# Side-chain changes in a minibinder against a DUF4065 protein

The target was a DUF4065 domain-containing protein from Clostridium.

Target sequence: MHNALDIAKYIINKCIELRRPVSNLQLQKILYYVQGEFMKNNDGEALFQDDIMAWQYGPVVPDVYYTFNGYSSSDITNYQGNVQIDQSERDVIDPVIISKSNLNAWTLVEQTHSEFPWRDTYNNGEKIITKEKMREFFCN

Starting minibinder sequence: MPLSEEQKNEVFKLFEDFPEIGELVDLEELSAIMNAPDISIAIKKLEKVGKRLDSKMSPKAKKALKELIEKLKQ

Backbone model:
Amino acid sequence: MHNALDIAKYIINKCIELRRPVSNLQLQKILYYVQGEFMKNNDGEALFQDDIMAWQYGPVVPDVYYTFNGYSSSDITNYQGNVQIDQSERDVIDPVIISKSNLNAWTLVEQTHSEFPWRDTYNNGEKIITKEKMREFFCN
Amino acid sequence: MPLSEEQKNEVFKLFEDFPEIGELVDLEELSAIMNAPDISIAIKKLEKVGKRLDSKMSPKAKKALKELIEKLKQ
Repeated sequence: MHNALDIAKYIINKCIELRRPVSNLQLQKILYYVQGEFMKNNDGEALFQDDIMAWQYGPVVPDVYYTFNGYSSSDITNYQGNVQIDQSERDVIDPVIISKSNLNAWTLVEQTHSEFPWRDTYNNGEKIITKEKMREFFCN
Repeated sequence: MPLSEEQKNEVFKLFEDFPEIGELVDLEELSAIMNAPDISIAIKKLEKVGKRLDSKMSPKAKKALKELIEKLKQ
């Protein structure tokens, strides 16, 4: 099980290689969808341990957000170095990265706002998007 | 003509870059701007935001909002 920052660094590097670098908020949404797709393909098991929070503009992992906050809304163009992600894990998450990196930040915000995990958490005044809510949405 | 996807992205970047705007405009109001049926309506809503938040915005935020509105009018 990874920490979210390692997965985020992998996503950043992959997006740079695709010539579609992403902003911090795009990164957060991609990180969220990567976790959900991994759960779907791995019997509800998480890819990374960190909690995902329901912020105003959608799901965010705060430690990752604050790591890249210096970019503000600009694309993250600095390569993050080597990150060890197994091929079996990459096979699951790479299609998500490829498809979601094509979407701008506002589109990703709208998608996550319309979906049960964020919407239920945020509307109930809760902070953490629980793994159970993610399993209910992504695995069913 | 509604806002293009590029224009929506520009509006969102303004709200993202200036927390004194982004945190004081709720999601319903932002969505109404983004999904306005035509750009003149989106502009009027942005102008109303500027008037409502005038005392809360930094000079840099005021300038950025004004420049965005002028760009949308072109």

Nothing was measured in the laboratory; all structures and effects on binding were predicted by a model.

## Around target Ser73, Tyr57 and Trp106

The first variant carried K13Q, V25Q and M34K; predicted binding deteriorated sharply relative to the reference, meaning the best design so far, initially the starting one. Binder Lys13 had rested against target Ser73, loop residue Val25 had grazed target Gln56, and Met34 had packed against target Trp106. A charge beside that aromatic ring may have been costly, but the variant had no reliable pose to inspect.

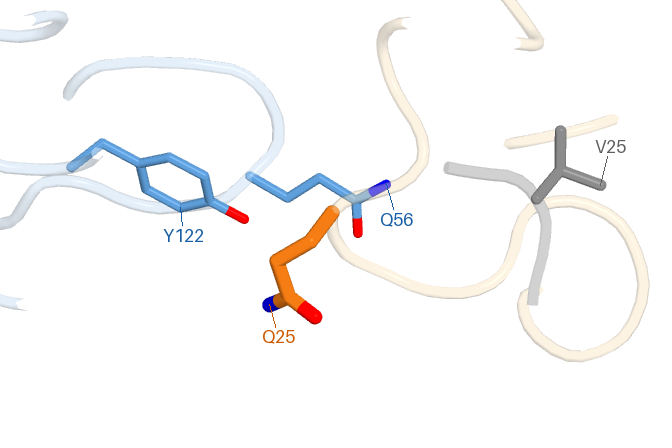
V25Q overlaid on the reference pose near target Gln56 and Tyr122, with the old side chain gray, the new one orange and target residues blue. Only one of the repeated predictions is pictured each time, with dashes for its possible hydrogen bonds; a bond that most other predictions lack is treated as absent in the text.

The predicted effect of D17Q, G22R and M34T on affinity was detrimental. Binder Asp17 had hydrogen-bonded to target Ser73, including its backbone, and the backbone of binder Gly22 to target Tyr57. Those bonds or the Met34 packing could have suffered, though the new contacts were uncertain.

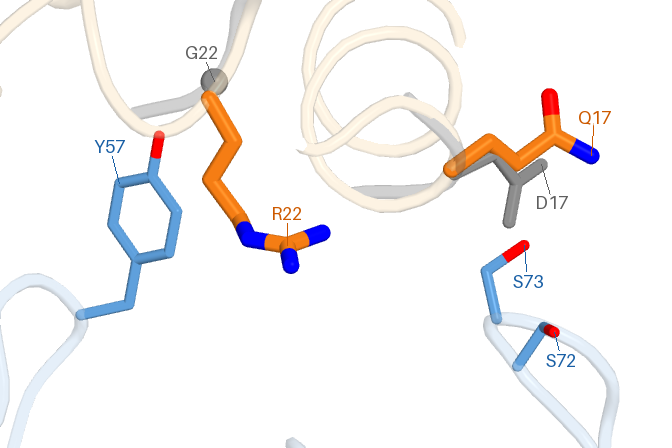
G22R and D17Q overlaid on the reference pose, with target Tyr57, Ser72 and Ser73.

Introduced into the reference, F12L, D17E and D26H produced a loss in predicted binding. Phe12, on the binder's first helix, had lain against target Leu25, Tyr57, Ala105, Trp106 and Val109, whereas binder Asp26 had no lasting contact. Without a dependable pose, the smaller side chain at position 12 could not be judged apart from the other changes.

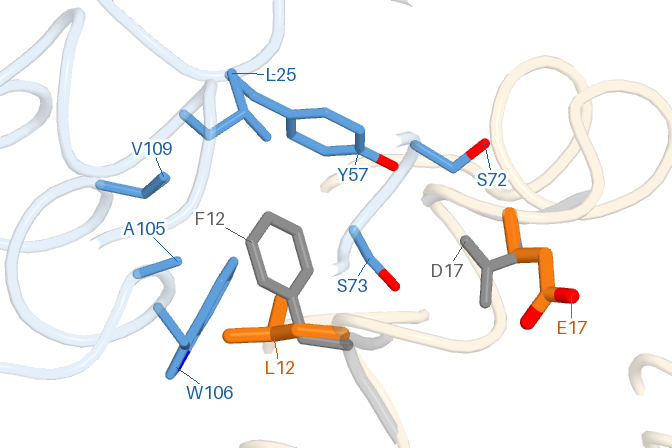
F12L and D17E overlaid on the reference pose, with target Leu25, Tyr57, Ser73 and Trp106.

Following L30F alone, the modelled complex was less stable. Leu30, on the binder's third helix, had nestled against target Tyr57 and Trp106. The variant could not be placed reliably, but a rigid phenyl ring plausibly fitted between those aromatics less well than leucine.

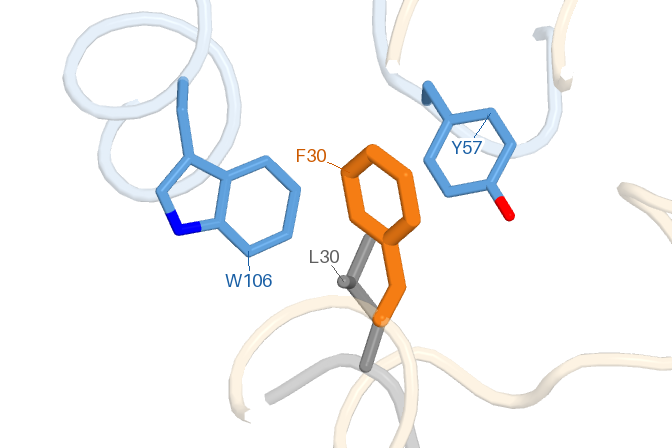
L30F beside target Tyr57 and Trp106.

With E16H, D17L and L30Y, predicted binding deteriorated relative to the reference. Binder Glu16 had touched target Leu25 and Ser73. No clear pose emerged, but leucine could not reproduce the side-chain hydrogen bonding of binder Asp17, and a ring at position 30 may again have been too bulky.

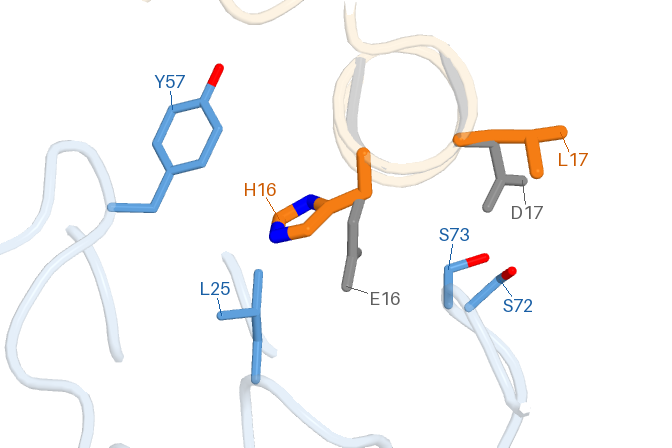
E16H and D17L overlaid on the reference pose, with target Leu25, Tyr57 and Ser73.

The expected effect of E5D, F12G and E16T on affinity was detrimental. Binder Glu5 had only brushed target Asn104 and Thr107. Glycine at position 12 seemed a likelier cause, since it removed a broadly packed side chain and tends to destabilize helices, but the variant's pose was unresolved.

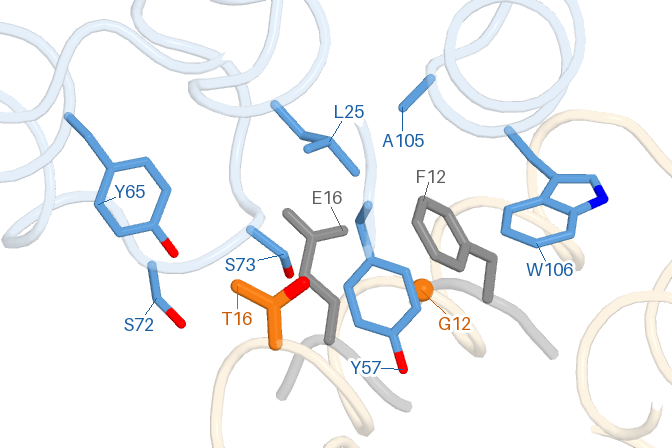
F12G and E16T with target Leu25, Tyr57, Ser73 and Trp106.

Introduced together, N9E, L27Y and M34L produced a loss in computed binding. Binder Asn9 had leaned on target Asn104, Leu27 on target Gln56, Tyr57 and His113, and Met34 on target Trp106. With no trustworthy pose, this variant alone could not show which change mattered.

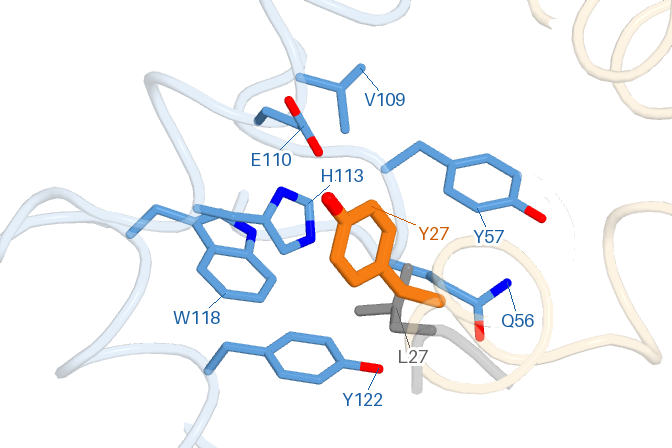
L27Y among target Gln56, Tyr57, Val109 and His113.

Following K13N, E16N and M34I, the complex was predicted to be less stable. Binder Lys13 and Glu16 had both reached target Ser73. Asparagine is shorter and less suited to helices, and branched isoleucine is stiffer than methionine, but no reliable pose supported either explanation.

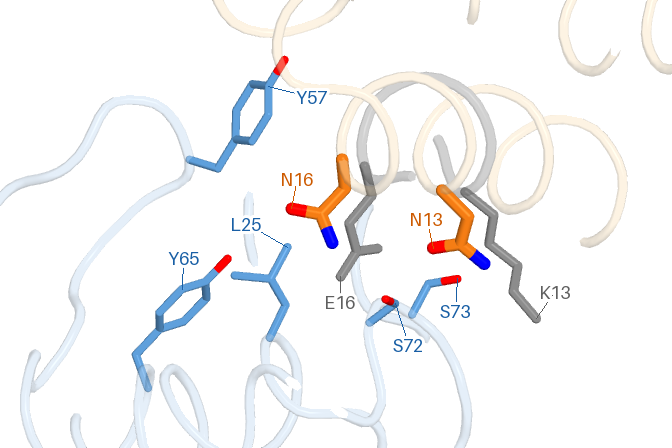
E16N and K13N with target Leu25, Tyr57, Tyr65 and Ser73.

With G22D, M34W and N35Y, predicted binding fell far below the reference. Binder Asn35 had made only glancing contact with target Glu110. Adjacent large rings might have crowded target Trp106, or aspartate might have disturbed the backbone bond from binder Gly22; the new arrangement remained uncertain.

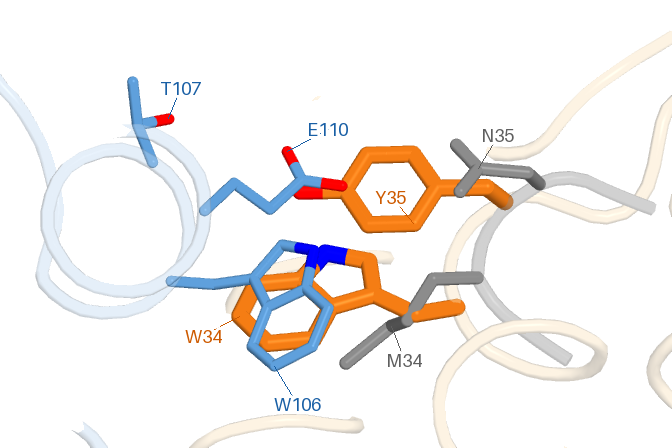
N35Y and M34W overlaid on the reference pose, with target Trp106, Thr107 and Glu110.

The computed effect of E5L, D17Q and D26V on affinity was detrimental. Of the binder residues replaced, only Asp17 had made firm contact, with target Ser73, so its loss was a reasonable suspect, although no convincing pose was obtained. The starting design remained the reference.

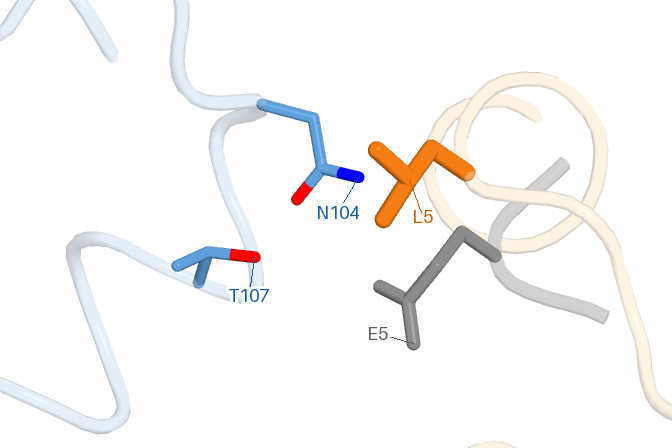
E5L near target Asn104 and Thr107.

## The patches at target His113 and Leu25

Introduced alone, L27Y produced a large gain in predicted binding, and this variant became the reference. Like leucine, Tyr27 on the binder's third helix packed against target Tyr57 and His113, but it also reached target Trp106 and Val109 and hydrogen-bonded through its backbone to target Gln56. Elsewhere, binder Lys13 gained a bond to the backbone of target Ser73, and the backbone of binder Val25 bonded to target Tyr57.

The larger ring probably filled this aromatic patch more completely. Because L27Y had earlier fared poorly alongside N9E and M34L, one or both of those changes had evidently masked its benefit.

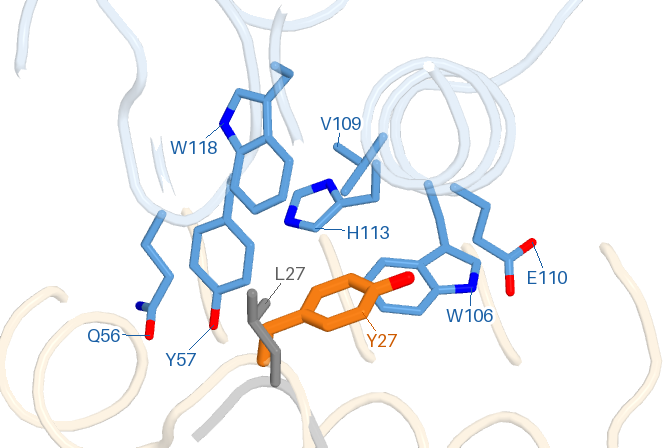
L27Y with target Gln56, Tyr57, Trp106, Val109 and His113.

Following N9E, E16M and M34L, the modelled complex was much less stable. Binder Glu9 bonded to the backbone of target Ala105 and Trp106, Met16 lay against target Leu25 and Tyr57, and Leu34 still met target Trp106. However, binder Lys13 and Gly22 lost their hydrogen bonds to target Ser73 and Tyr57, respectively. Suspicion again fell on N9E or M34L, despite their plausible contacts.

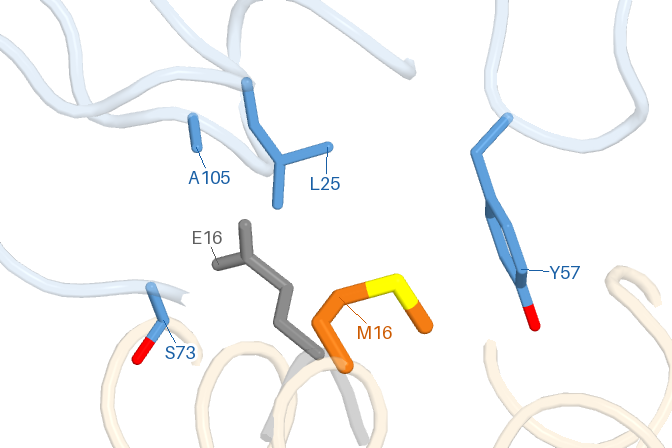
E16M with target Leu25, Tyr57, Ser73 and Ala105.

With E16M, I21L and D26E, predicted binding improved, and all three changes entered the reference. Binder Met16 kept contact with target Leu25 and traded Ser73 for Tyr57, hydrophobic neighbors that probably suited methionine better than glutamate. Binder Leu21 made no lasting contact, and Glu26 only skimmed target Gln56 and Tyr57. Binder Asn9 gained bonds to the backbone of target Ala105 and Trp106, and the Glu5 backbone bonded to target Asn104, while Lys13 lost its bond to target Ser73. No single change could be credited.

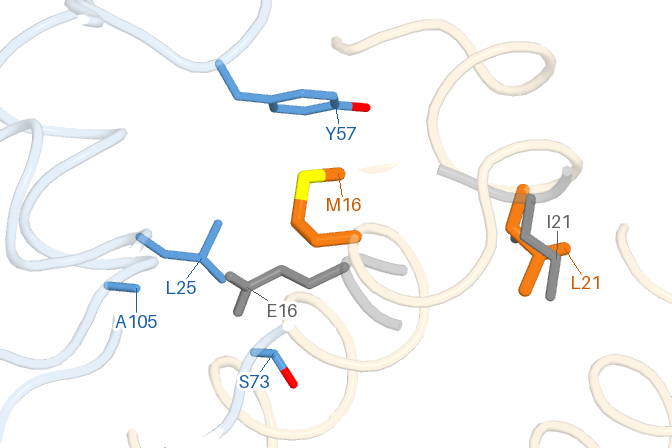
E16M and I21L with target Leu25, Tyr57, Ser73 and Ala105.

The predicted effect of M16A on affinity was detrimental. Alanine still touched target Leu25 but no longer reached Tyr57. This isolated change suggested that binder position 16 needed length as well as nonpolar character.

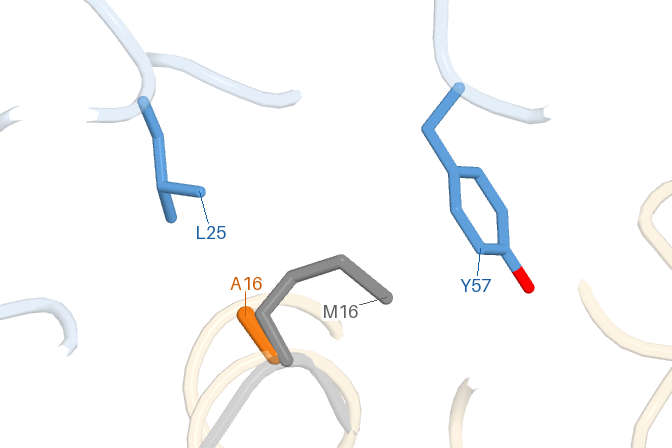
M16A beside target Leu25 and Tyr57.

## Target Asn104, Trp106 and the neighboring surface

Introduced into the reference, K8E produced a large loss in predicted binding. Binder Lys8 had lain against target Trp106, whereas glutamate scarcely reached it. Binder Glu5 and Asn9 lost their bonds to the target's Asn104–Trp106 stretch, and new contacts, including a bond from binder Asn35 to target Glu110, did not compensate. A negative charge may have been unwelcome beside the electron-rich tryptophan ring.

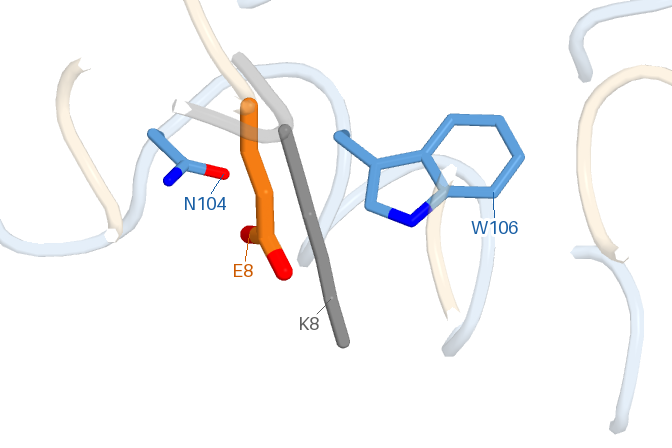
K8E near target Asn104 and Trp106.

Following N9D, F12Y and Y27W, the computed complex was much less stable. Binder Asp9 lacked asparagine's bonds to the target backbone, and Tyr12 lacked phenylalanine's packing against target Tyr57 and Val109. Binder Trp27 reached target Val109 and Glu110 but lost its hold on Gln56, which bonded instead to the backbones of binder Gly22 and Val25. The enlarged rings may have fitted poorly, though neither was tested alone.

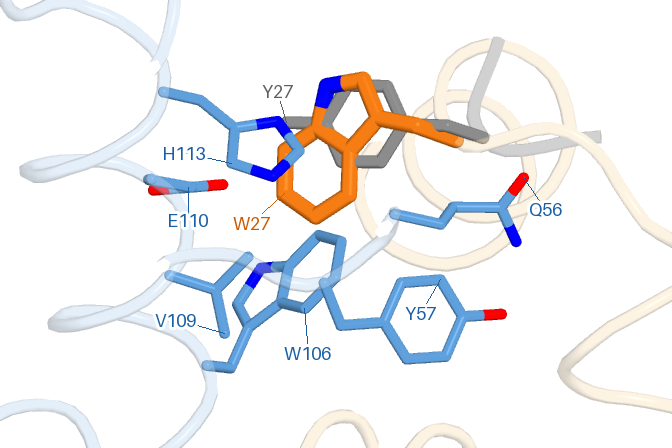
Y27W with target Gln56, Tyr57, Trp106, Glu110 and His113.

With G22L, E26H and Y27H, predicted binding deteriorated relative to the reference. Binder Leu22 packed against target Tyr57, and His26 remained peripheral. Binder His27 kept the backbone bond to target Gln56 and reached target Tyr122, but lost Trp106, perhaps because its ring was smaller. The bonds from binder Glu5 and Asn9 to target Asn104–Trp106 also disappeared.

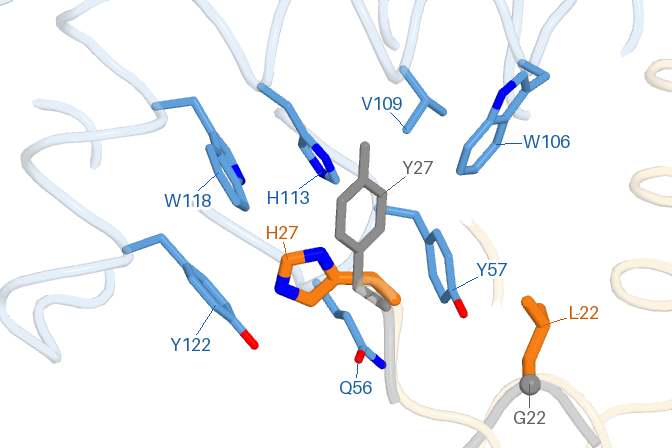
Y27H and G22L with target Gln56, Tyr57, Trp106, His113 and Tyr122.

The expected effect of N9W on affinity was strongly detrimental. Binder Asn9 had tucked against target Asn104 while bonding to the backbone of Ala105 and Trp106. Tryptophan gave no reliable pose, and was probably too large for a site so close to the target's main chain.

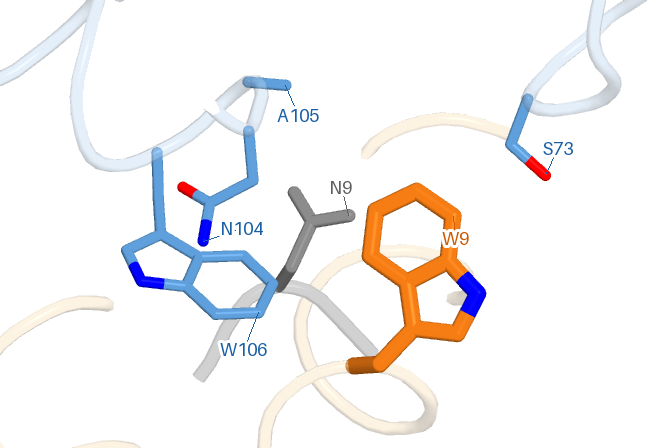
N9W with target Ser73, Asn104, Ala105 and Trp106.

Introduced together, E5N, K8G and F12L produced a gain in predicted binding and were carried forward. Binder Glu5 had bonded to target Asn104 and Thr107 but sat near the like charge of target Glu110; neutral Asn5 packed against and bonded to Asn104, possibly easing that repulsion. Binder Gly8 gave up contact with target Trp106, suggesting that K8E had suffered from more than the removal of lysine. Binder Leu12 retained target Leu25, Tyr57 and Trp106 while releasing Ala105 and Val109.

The pose also shifted, moving binder Asn9 from target Asn104–Trp106 to Leu25 and Ser73, where it bonded to the serine's backbone. F12L had earlier belonged to a losing variant, so the gain could be assigned only to the combination.

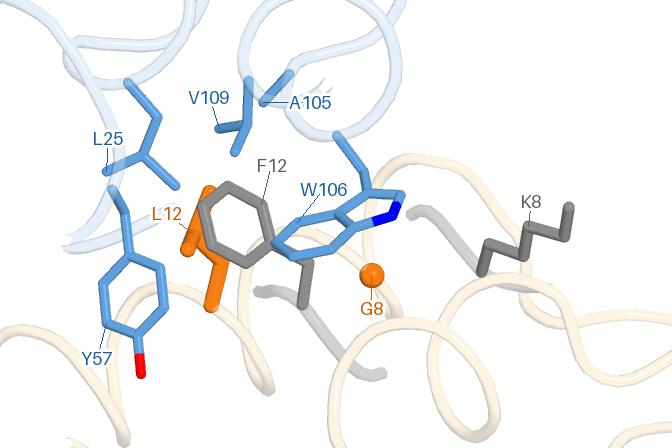
F12L and K8G with target Leu25, Tyr57, Ala105, Trp106 and Val109.

## The whole interface

The best design carried E5N, K8G, F12L, E16M, I21L, D26E and L27Y. Its interface was confidently modelled, and its predicted binding was far better than that of the start.

Final sequence: MPLSNEQGNEVLKLFMDFPELGELVEYEELSAIMNAPDISIAIKKLEKVGKRLDSKMSPKAKKALKELIEKLKQ

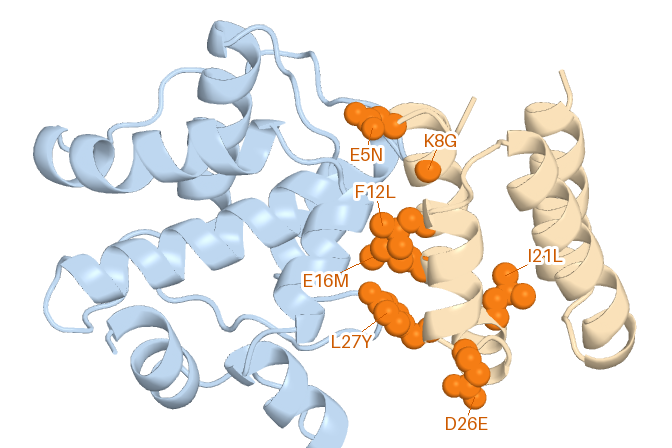
The final complex, with the target pale blue, the binder pale orange and side chains that differ from the start as orange spheres.

The predictions favored a hydrophobic binder face across target Leu25, Tyr57 and Trp106. Tyrosine at binder position 27 had the clearest support and ended against target Trp106 and His113. Position 16 favored a long nonpolar side chain, with methionine finally meeting target Leu25, Trp55 and Tyr65. Position 12 accommodated phenylalanine or, in the shifted pose, leucine. Binder Phe15, Leu30 and Met34 completed the packing over target Tyr57 and Trp106.

Around that core, the favored design used polar groups. Binder Asn5, Asn9, Lys13 and Asn35 hydrogen-bonded to target Asn104, Ser73, Asn69 and Glu110, respectively, and the backbone of binder Gly22 bonded to target Gln56.

Single changes in the binder argued against glutamate at position 8, tryptophan at 9, alanine at 16 and phenylalanine at 30. Replacing binder Asp17, Gly22 or Met34, or exchanging Tyr27 for tryptophan or histidine, always accompanied weaker predicted binding, but only in combinations, so those warnings were less certain.